Nanobody Replacements Against a Hydrogenase Maturation Protease

The target is a hydrogenase maturation protease from Thermoplasmata, or possibly one domain of it: MSKIIVGVGNPLLGNDGIGIIIADMLRDMFKDIYYDIKIESSMAGGIEICEMIAGFDFAIIIDAYMGENEGNVRELSIDEYEGRVSHDVNFASAYNTLKNYIKMPELRIIGIEISDVDFGEISEEVKKAIPVVLNKIEEIMREKNACRES

The starting binder is a nanobody, numbered sequentially rather than by an antibody scheme: QVQLQESGGGLVQTGGSLRLSCKASGRTSILKAFAWSRQAPGKQREFVASIKVRNGGTYYSGSVKGRFTVSRDNAKETVYLQMNDLKPEDSAVYYCAALRVIYPGYSYEQIIYWGRGTQVTVSS

In silico complex, binder last:
Amino acid sequence: MSKIIVGVGNPLLGNDGIGIIIADMLRDMFKDIYYDIKIESSMAGGIEICEMIAGFDFAIIIDAYMGENEGNVRELSIDEYEGRVSHDVNFASAYNTLKNYIKMPELRIIGIEISDVDFGEISEEVKKAIPVVLNKIEEIMREKNACRES
Amino acid sequence: QVQLQESGGGLVQTGGSLRLSCKASGRTSILKAFAWSRQAPGKQREFVASIKVRNGGTYYSGSVKGRFTVSRDNAKETVYLQMNDLKPEDSAVYYCAALRVIYPGYSYEQIIYWGRGTQVTVSS
């Protein structure tokens, strides 16, 4: 099972860089553990992310979304992601269109709630989300690997 | 539209000082913050310093903290970077950047406006 994890955001923009930070951490944590996992960081919008994940069996997207409860971690549906957080409001449309023509992965979306976007570092509230997201991703990876052994 | 124009780059000896300027023009009232970044040949562009429009709050990368100072003159629509105690590793093209954020409903869009850059060369 080929897998991709995409951390989305802009590392220059504080809380908006959280997906990139987590992807960098996962790249170090997962090297030499999984053969079929690719870990990417992207500042790109929804269509570019769809192209990046195309052809994989399984994908995780890690991205910030705007809200009032900074640091909250939620798994998002594709409709929630398109309506709440995308730098590109066309993600669900592109994914659903592309899957008619090419292999598209089973998709899990992990959102980190942020309340502001500015130059600088991530907030203390958003830093607290990091271990929550890492634990969630390791749980997902255990589920996907347990299915292989039957 | 926002346009950014840097000036003040040049050649300076180790230990010297330079002051960079960034003049902002166009629809500057929509801007949230300004930043300086830099890029040396063969390296990735890196953050140097930023200043918030609303309250003047500043932030610095560890490599320049204590040596560089970012400031802003609202009346002139100009952001400055005072660079003191310059080292050869500070040699780079320095870029001014400005941030706009748009909050349509529950989403957001970020736009970074970039200047053309100004060369800073620190000789030993």
């Amino acid at each position: 099972m080929s897998k991709i994890i995409v951390g989305v955001g802009n590392p220059l923009l504080g809380n908006d860089g959280i997906g990139i930070i987590i992807a960098d951490m996962l790249r170090d944590m997962f090297k030499d553990i999984y053969y079929d996992i690719k870990i990417e960081s992207s500042m790109a919008g929804g269509i570019e992310i769809c192209e990046m994940i195309a052809g994989f069996d399984f994908a995780i997207i890690i991205d910030a979304y705007m809200g009032e409860n900074e640091g909250n971690v939620r798994e998002l549906s594709i409709d929630e992601y398109e309506g709440r957080v995308s730098h590109d409001v066309n993600f669900a449309s592109a994914y659903n269109t592309l899957k008619n023509y090419i292999k598209m992965p089973e998709l899990r979306i992990i959102g980190i709630e942020i309340s502001d976007v500015d130059f600088g570092e991530i907030s203390e509230e958003v830093k607290k989300a990091i271990p929550v997201v890492l634990n969630k991703i390791e749980e997902i990876m255990r589920e996907k690997n347990a299915c292989r052994e039957s | 539209q926002v346009q950014l124009q840097e000036s003040g780059g040049g050649l300076v000896q180790t230990g010297g000082s330079l002051r960079l300027s960034c003049k902002a023009s166009g629809r500057t009232s929509i801007l949230k913050a300004f930043a300086w970044s830099r890029q040396a040949p063969g390296k990735q562009r890196e953050f140097v310093a930023s200043i918030k429009v609303r309250n003047g709050g500043t932030y610095y990368s560890g490599s320049v903290k204590g040596r560089f100072t970012v400031s802003r003159d609202n009346a002139k629509e100009t952001v400055y970077l005072q660079m003191n105690d310059l080292k050869p590793e500070d040699s780079a093209v320095y870029y001014c950047a400005a941030l706009r954020v748009i909050y349509p409903g529950y989403s957001y869009e970020q736009i970074i406006y970039w200047g053309r850059g100004t060369q800073v060369t620190v000789s030993s």

All structures and binding effects here come from computation, not experiment.

1. Problem: The binder's Tyr106, in the CDR3 loop, only grazes the target's Met66. Would Y106M change how strongly the binder is predicted to bind? Solution: Yes, it binds far more weakly in the model. No reliable pose emerges, and so faint an original contact does not explain the loss.

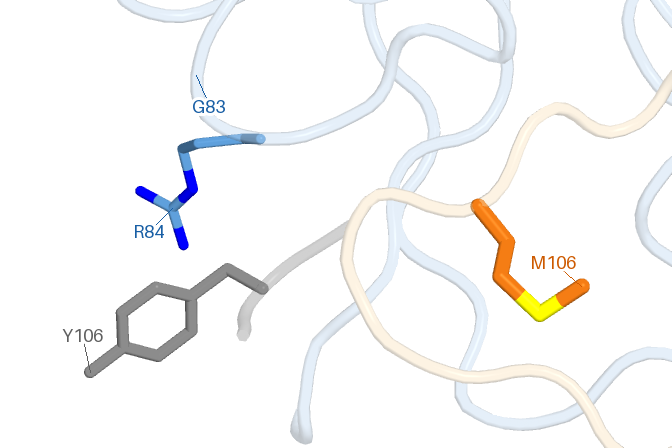
Y106M overlaid on the earlier pose near target Gly83 and Arg84, with the old side chain gray, the new one orange and target residues blue. In every panel, a dashed line is a polar contact in that particular model; the text counts only contacts that most of the models share.

2. Problem: The binder's Ala33, in CDR1, rests against the target's Phe119. Is A33L a predicted upgrade? Solution: No, a large downgrade, with no dependable placement on the target. Leucine is hydrophobic enough to suit an aromatic ring, but probably needs more room than this site offers.

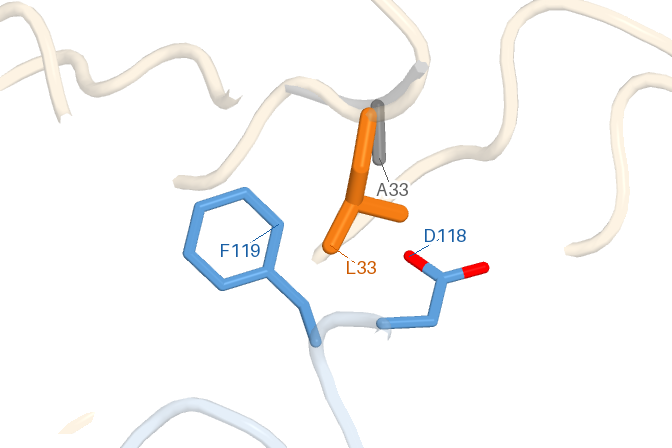
A33L overlaid on the earlier pose, beside target Asp118 and Phe119.

3. Problem: A33W puts tryptophan in place of that same alanine beside the target's Phe119. Is this binder expected to be stickier? Solution: No, less sticky. It adopts a different pose, with Trp33 against the target's Pro11, Ile20 and Met43. The bulky ring likely cannot fit the original arrangement and finds another hydrophobic patch.

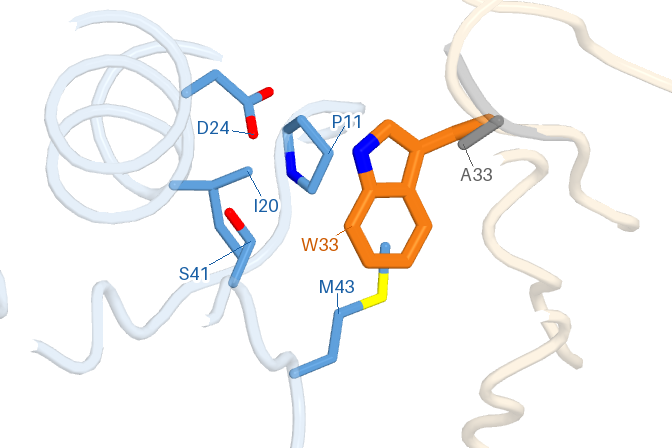
A33W near target Pro11, Ile20 and Met43, with the earlier binder overlaid on the candidate's pose.

4. Problem: The binder's Tyr108, in CDR3, hydrogen-bonds to the target's Asp16 and lies against it, Tyr65, Met66, Ile114 and Val117. Would Y108N alter predicted binding? Solution: Yes, it is much weaker, and the pose becomes uncertain. Asparagine can form hydrogen bonds, but presumably lacks the reach and broad surface to serve all these neighbors.

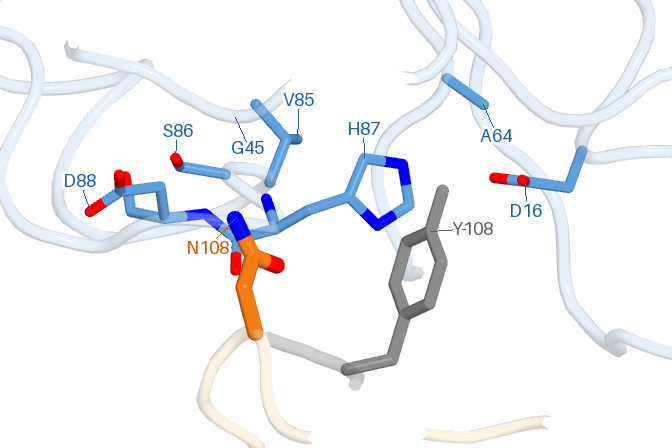
Y108N overlaid on the earlier pose, with target residues including Asp16, Ala64 and Val85.

5. Problem: The binder's Ser50, in CDR2, also touches the target's Phe119. Does the model make S50V an upgrade? Solution: No, a steep downgrade, without a trustworthy pose. Valine is greasier, but its branched side chain may crowd the ring where the smaller serine fits.

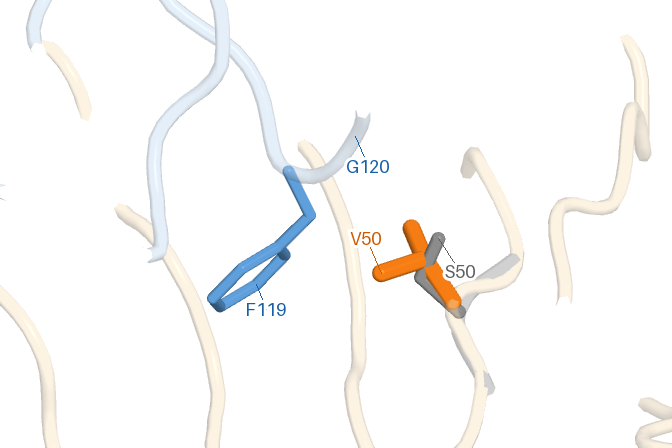
S50V overlaid on the earlier pose, beside target Phe119 and Gly120.

6. Problem: The binder's Ala97 and Ala98, at the base of CDR3, just brush the target's Phe119. Do A97V and A98G together make it stickier in the prediction? Solution: No, far less sticky, with no settled pose. Valine may add unwelcome bulk, or glycine may loosen the loop, but their effects cannot be separated.

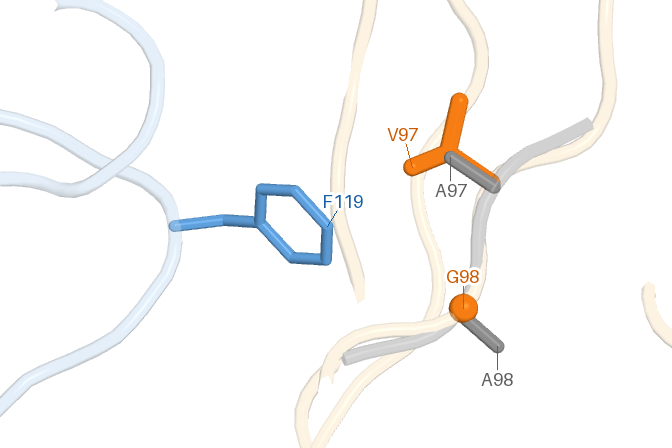
A97V and A98G overlaid on the earlier pose, near target Phe119.

7. Problem: Y108L puts leucine where the binder's tyrosine bonds to the target's Asp16 and meets Tyr65, Met66, Ile114 and Val117. Would the modelled binding differ? Solution: Yes, it is far weaker, and the placement is unreliable. Neither a small polar residue nor a purely hydrophobic one substitutes, suggesting that the site needs tyrosine's combination of ring and hydroxyl.

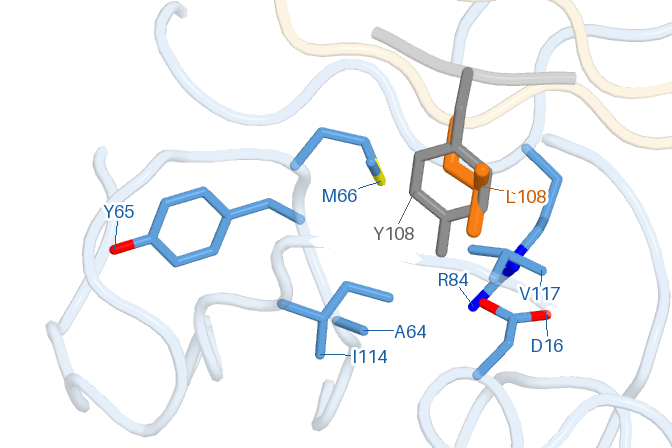
Y108L among target Asp16, Tyr65, Met66, Ile114 and Val117.

8. Problem: The binder's Ala35, at the end of CDR1, sits against the target's Phe119. Is A35F a computed upgrade? Solution: No, a large downgrade that yields no convincing pose. Two aromatic rings can pack well together, but here the added one probably competes for the space Phe119 occupies.

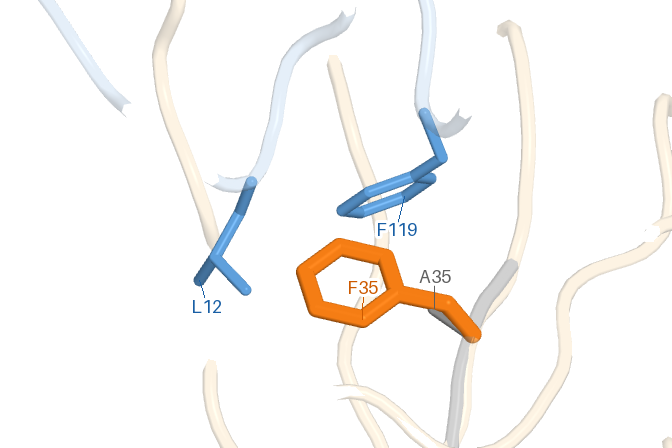
A35F overlaid on the earlier pose, near target Leu12 and Phe119.

9. Problem: The binder's Lys32, in CDR1, forms a salt bridge with the target's Asp116, hydrogen-bonds to the Val117 backbone and touches Asp118. Is K32Y predicted to make it stickier? Solution: No, much less sticky, and no firm pose is found. Tyrosine lacks the positive charge that likely suits this acidic loop.

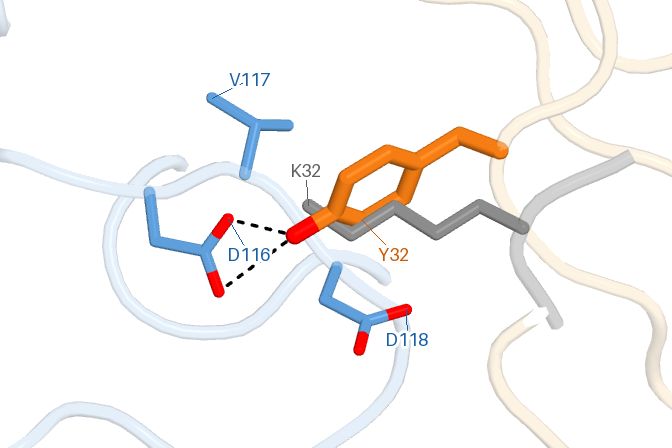
K32Y beside target Asp116, Val117 and Asp118.

10. Problem: The binder's Ala33 touches the target's Phe119, while its Tyr103, in CDR3, lies on Met66 and hydrogen-bonds to Asp116. Would A33K with Y103L shift predicted binding? Solution: Yes, to far weaker, with the pose in doubt. Lysine may crowd position 33, as other large residues seem to, and leucine cannot keep tyrosine's side-chain hydrogen bond. Either could be responsible.

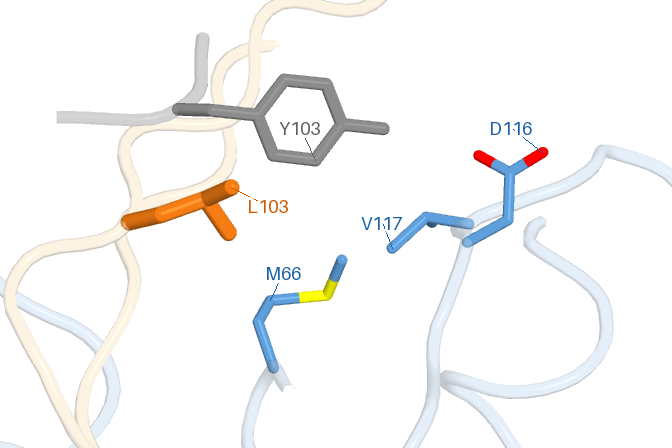
Y103L beside target Met66, Asp116 and Val117.

11. Problem: The binder's Leu99, in CDR3, nestles against the target's Leu13, Asp118 and Phe119. Is L99W expected to be an upgrade? Solution: No, a severe downgrade, lacking a reliable pose. Tryptophan is probably too large for a space bounded by three target residues.

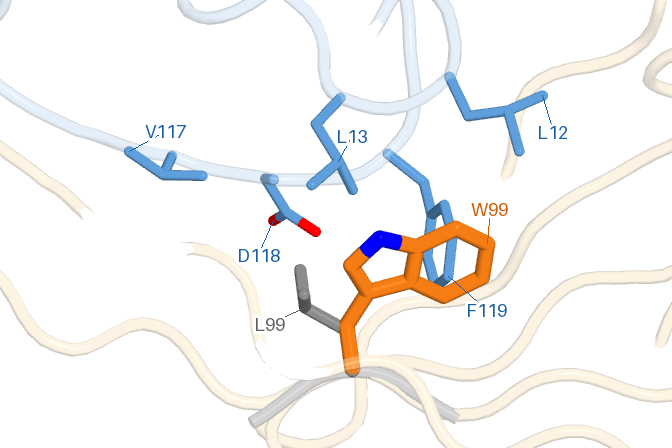
L99W overlaid on the earlier pose, among target Leu13, Asp118 and Phe119.

12. Problem: The binder's Tyr59, in CDR2, lies along the target's Gly120 and Glu121 and hydrogen-bonds to the latter, while Leu99 meets Leu13, Asp118 and Phe119. Do Y59W and L99H make the modelled binder stickier? Solution: No, far less sticky, with no dependable pose. The pair removes a hydroxyl and brings a polar ring into a largely hydrophobic spot, and either change might do the damage.

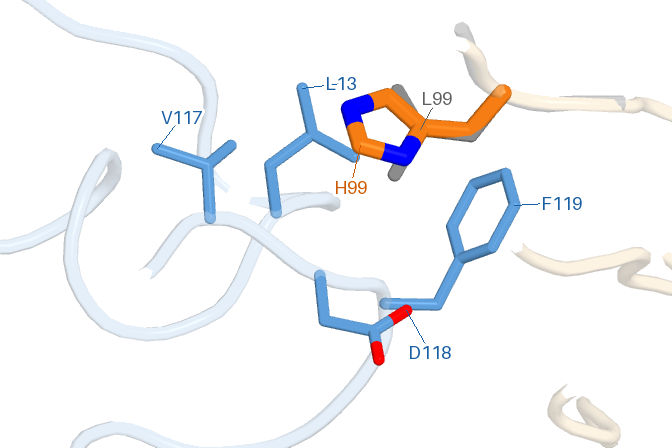
L99H overlaid on the earlier pose, near target Leu13, Val117 and Phe119.

13. Problem: L99P puts proline where the binder's leucine contacts the target's Leu13, Asp118 and Phe119. Would computed binding change? Solution: Yes, it is much weaker, and the binder has no clear placement. Proline likely falls short of these partners and may also distort the start of CDR3.

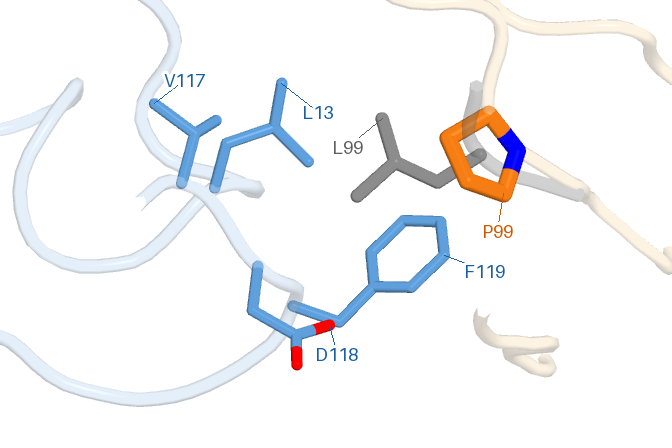
L99P overlaid on the earlier pose, near target Leu13, Asp118 and Phe119.

14. Problem: The binder's Leu99 touches the target's Leu13, Asp118 and Phe119, and its Ser107, also in CDR3, skims Met66, Arg84 and Val85. Are L99M and S107N a predicted upgrade? Solution: No, a downgrade, though milder than the other candidates that change Leu99. The pose is still uncertain. Methionine may imitate leucine better, but its effect is entangled with that of Asn107.

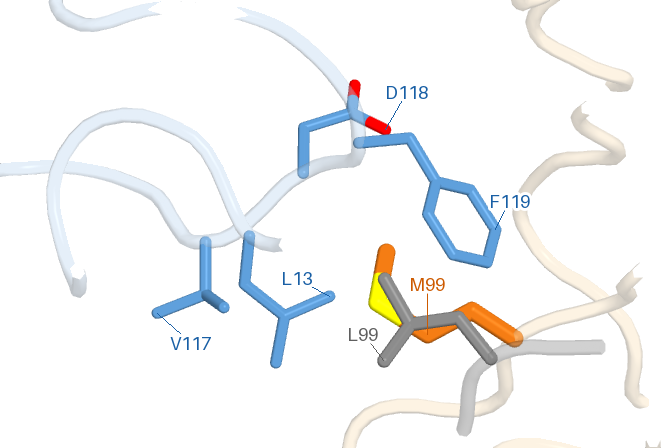
L99M among target Leu13, Val117, Asp118 and Phe119.

15. Problem: The binder's Pro104, in CDR3, has no consistent contact with the target. Does P104S make it stickier in the model? Solution: Yes, stickier, and this candidate becomes the best design so far. Ser104 has no lasting contact either, but the binder's Phe47 and Ala97 now pack against the target's Phe119, and its Glu109 against Val85. Releasing proline's backbone constraint may let the loop settle more favorably.

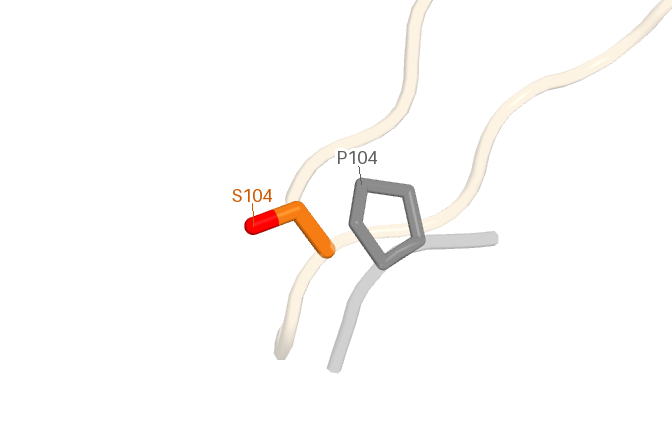
P104S, with no target residue near enough to be drawn.

16. Problem: With P104S in place, the binder's Tyr106 lies on the target's Tyr65 and shares a backbone-to-backbone hydrogen bond with Met66, while Phe34, in CDR1, grazes Phe119. Would F34I with Y106M alter predicted binding? Solution: Yes, it is stronger, and both are carried forward. Met106 keeps both interactions and also reaches the target's Leu76. Ile34 makes no regular contact, and the binder's Lys52 stops packing on Asp118. Since Y106M alone fares badly in the starting design, its value seems to depend on Ser104, Ile34 or both, and F34I could itself supply the gain.

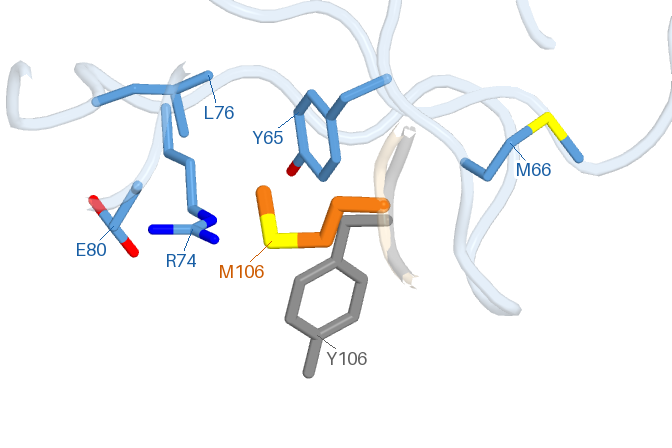
Y106M near target Tyr65, Met66 and Leu76.

17. Problem: The binder's Gln110, in CDR3, now touches the target's Leu13 and hydrogen-bonds to Asp16 and Arg84. Is Q110P a computed upgrade? Solution: Yes, an upgrade, and it joins the best design so far. Pro110 keeps the Leu13 contact but gives up both hydrogen bonds, while the binder's Glu109 gains contact with the target's Ser86. Stiffening the loop in a suitable shape may outweigh the lost bonds.

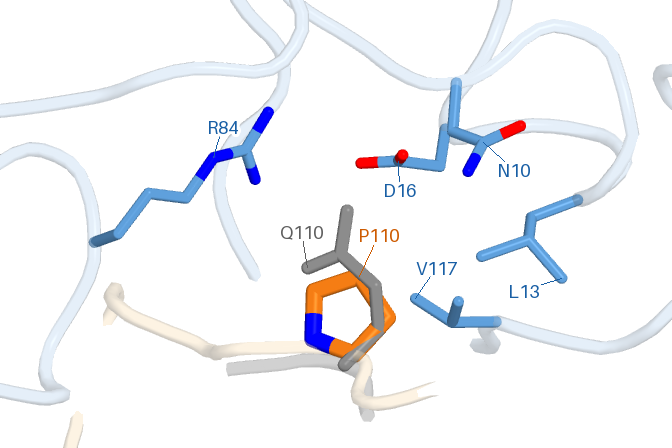
Q110P near target Leu13, Asp16 and Arg84.

18. Problem: In the design carrying P104S, F34I, Y106M and Q110P, the binder's Ala35 still rests on the target's Phe119. Is A35F predicted to make this version stickier? Solution: No, far less sticky. Phe35 does touch Phe119, and the binder's Lys52 regains its packing on Asp118. However, the binder's Ala97 loses contact with Phe119, its Phe47 with Gly120, and its Leu99 with Asp118. The larger ring likely keeps the target loop from seating fully.

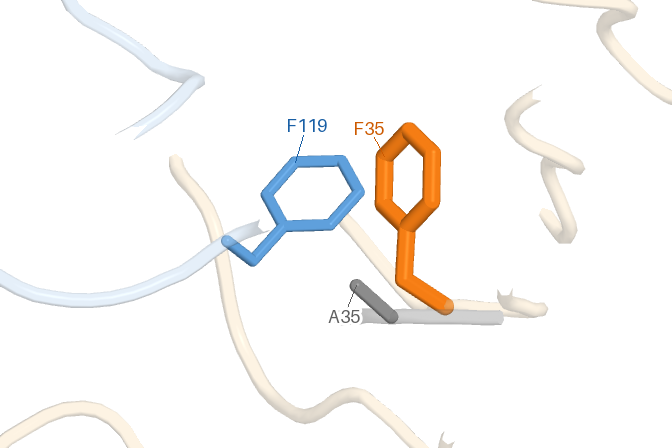
A35F beside target Phe119.

The best design overall is candidate 17, carrying F34I, P104S, Y106M and Q110P. It is predicted to bind far better than the starting nanobody, with a confidently modelled interface. Its sequence is: QVQLQESGGGLVQTGGSLRLSCKASGRTSILKAIAWSRQAPGKQREFVASIKVRNGGTYYSGSVKGRFTVSRDNAKETVYLQMNDLKPEDSAVYYCAALRVIYSGMSYEPIIYWGRGTQVTVSS

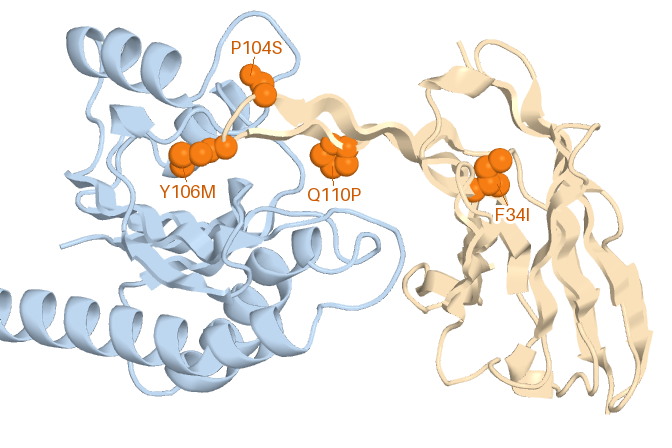
The whole final complex, with the target pale blue, the binder pale orange and the side chains that differ from the start as orange spheres.

What does this target want from a binder? The predictions favor a snug cradle for its Phe119, formed by the binder's small Ala33, Ala35, Ser50 and Ala97 and its hydrophobic Phe47, Leu99 and Ile112. They favor positive charge along the acidic loop, where the binder's Lys32 pairs with the target's Asp116 and Lys52 with Asp118. They also favor tyrosine at binder position 108, which in the final model hydrogen-bonds to the target's Asp16 and Arg84 and packs against Ala64, Tyr65, Met66, Ile114 and Val117. Nearby, the binder's nonpolar Pro110 and Trp114 cover the target's Leu13 and Leu12, respectively.

The predicted gains all involve CDR3: serine at 104, proline at 110, and methionine at 106 when accompanied by Ser104 and Ile34. The predictions argue against enlarging the small residues around the target's Phe119, removing the charge at binder position 32, or trading away the binder's Leu99 or Tyr108.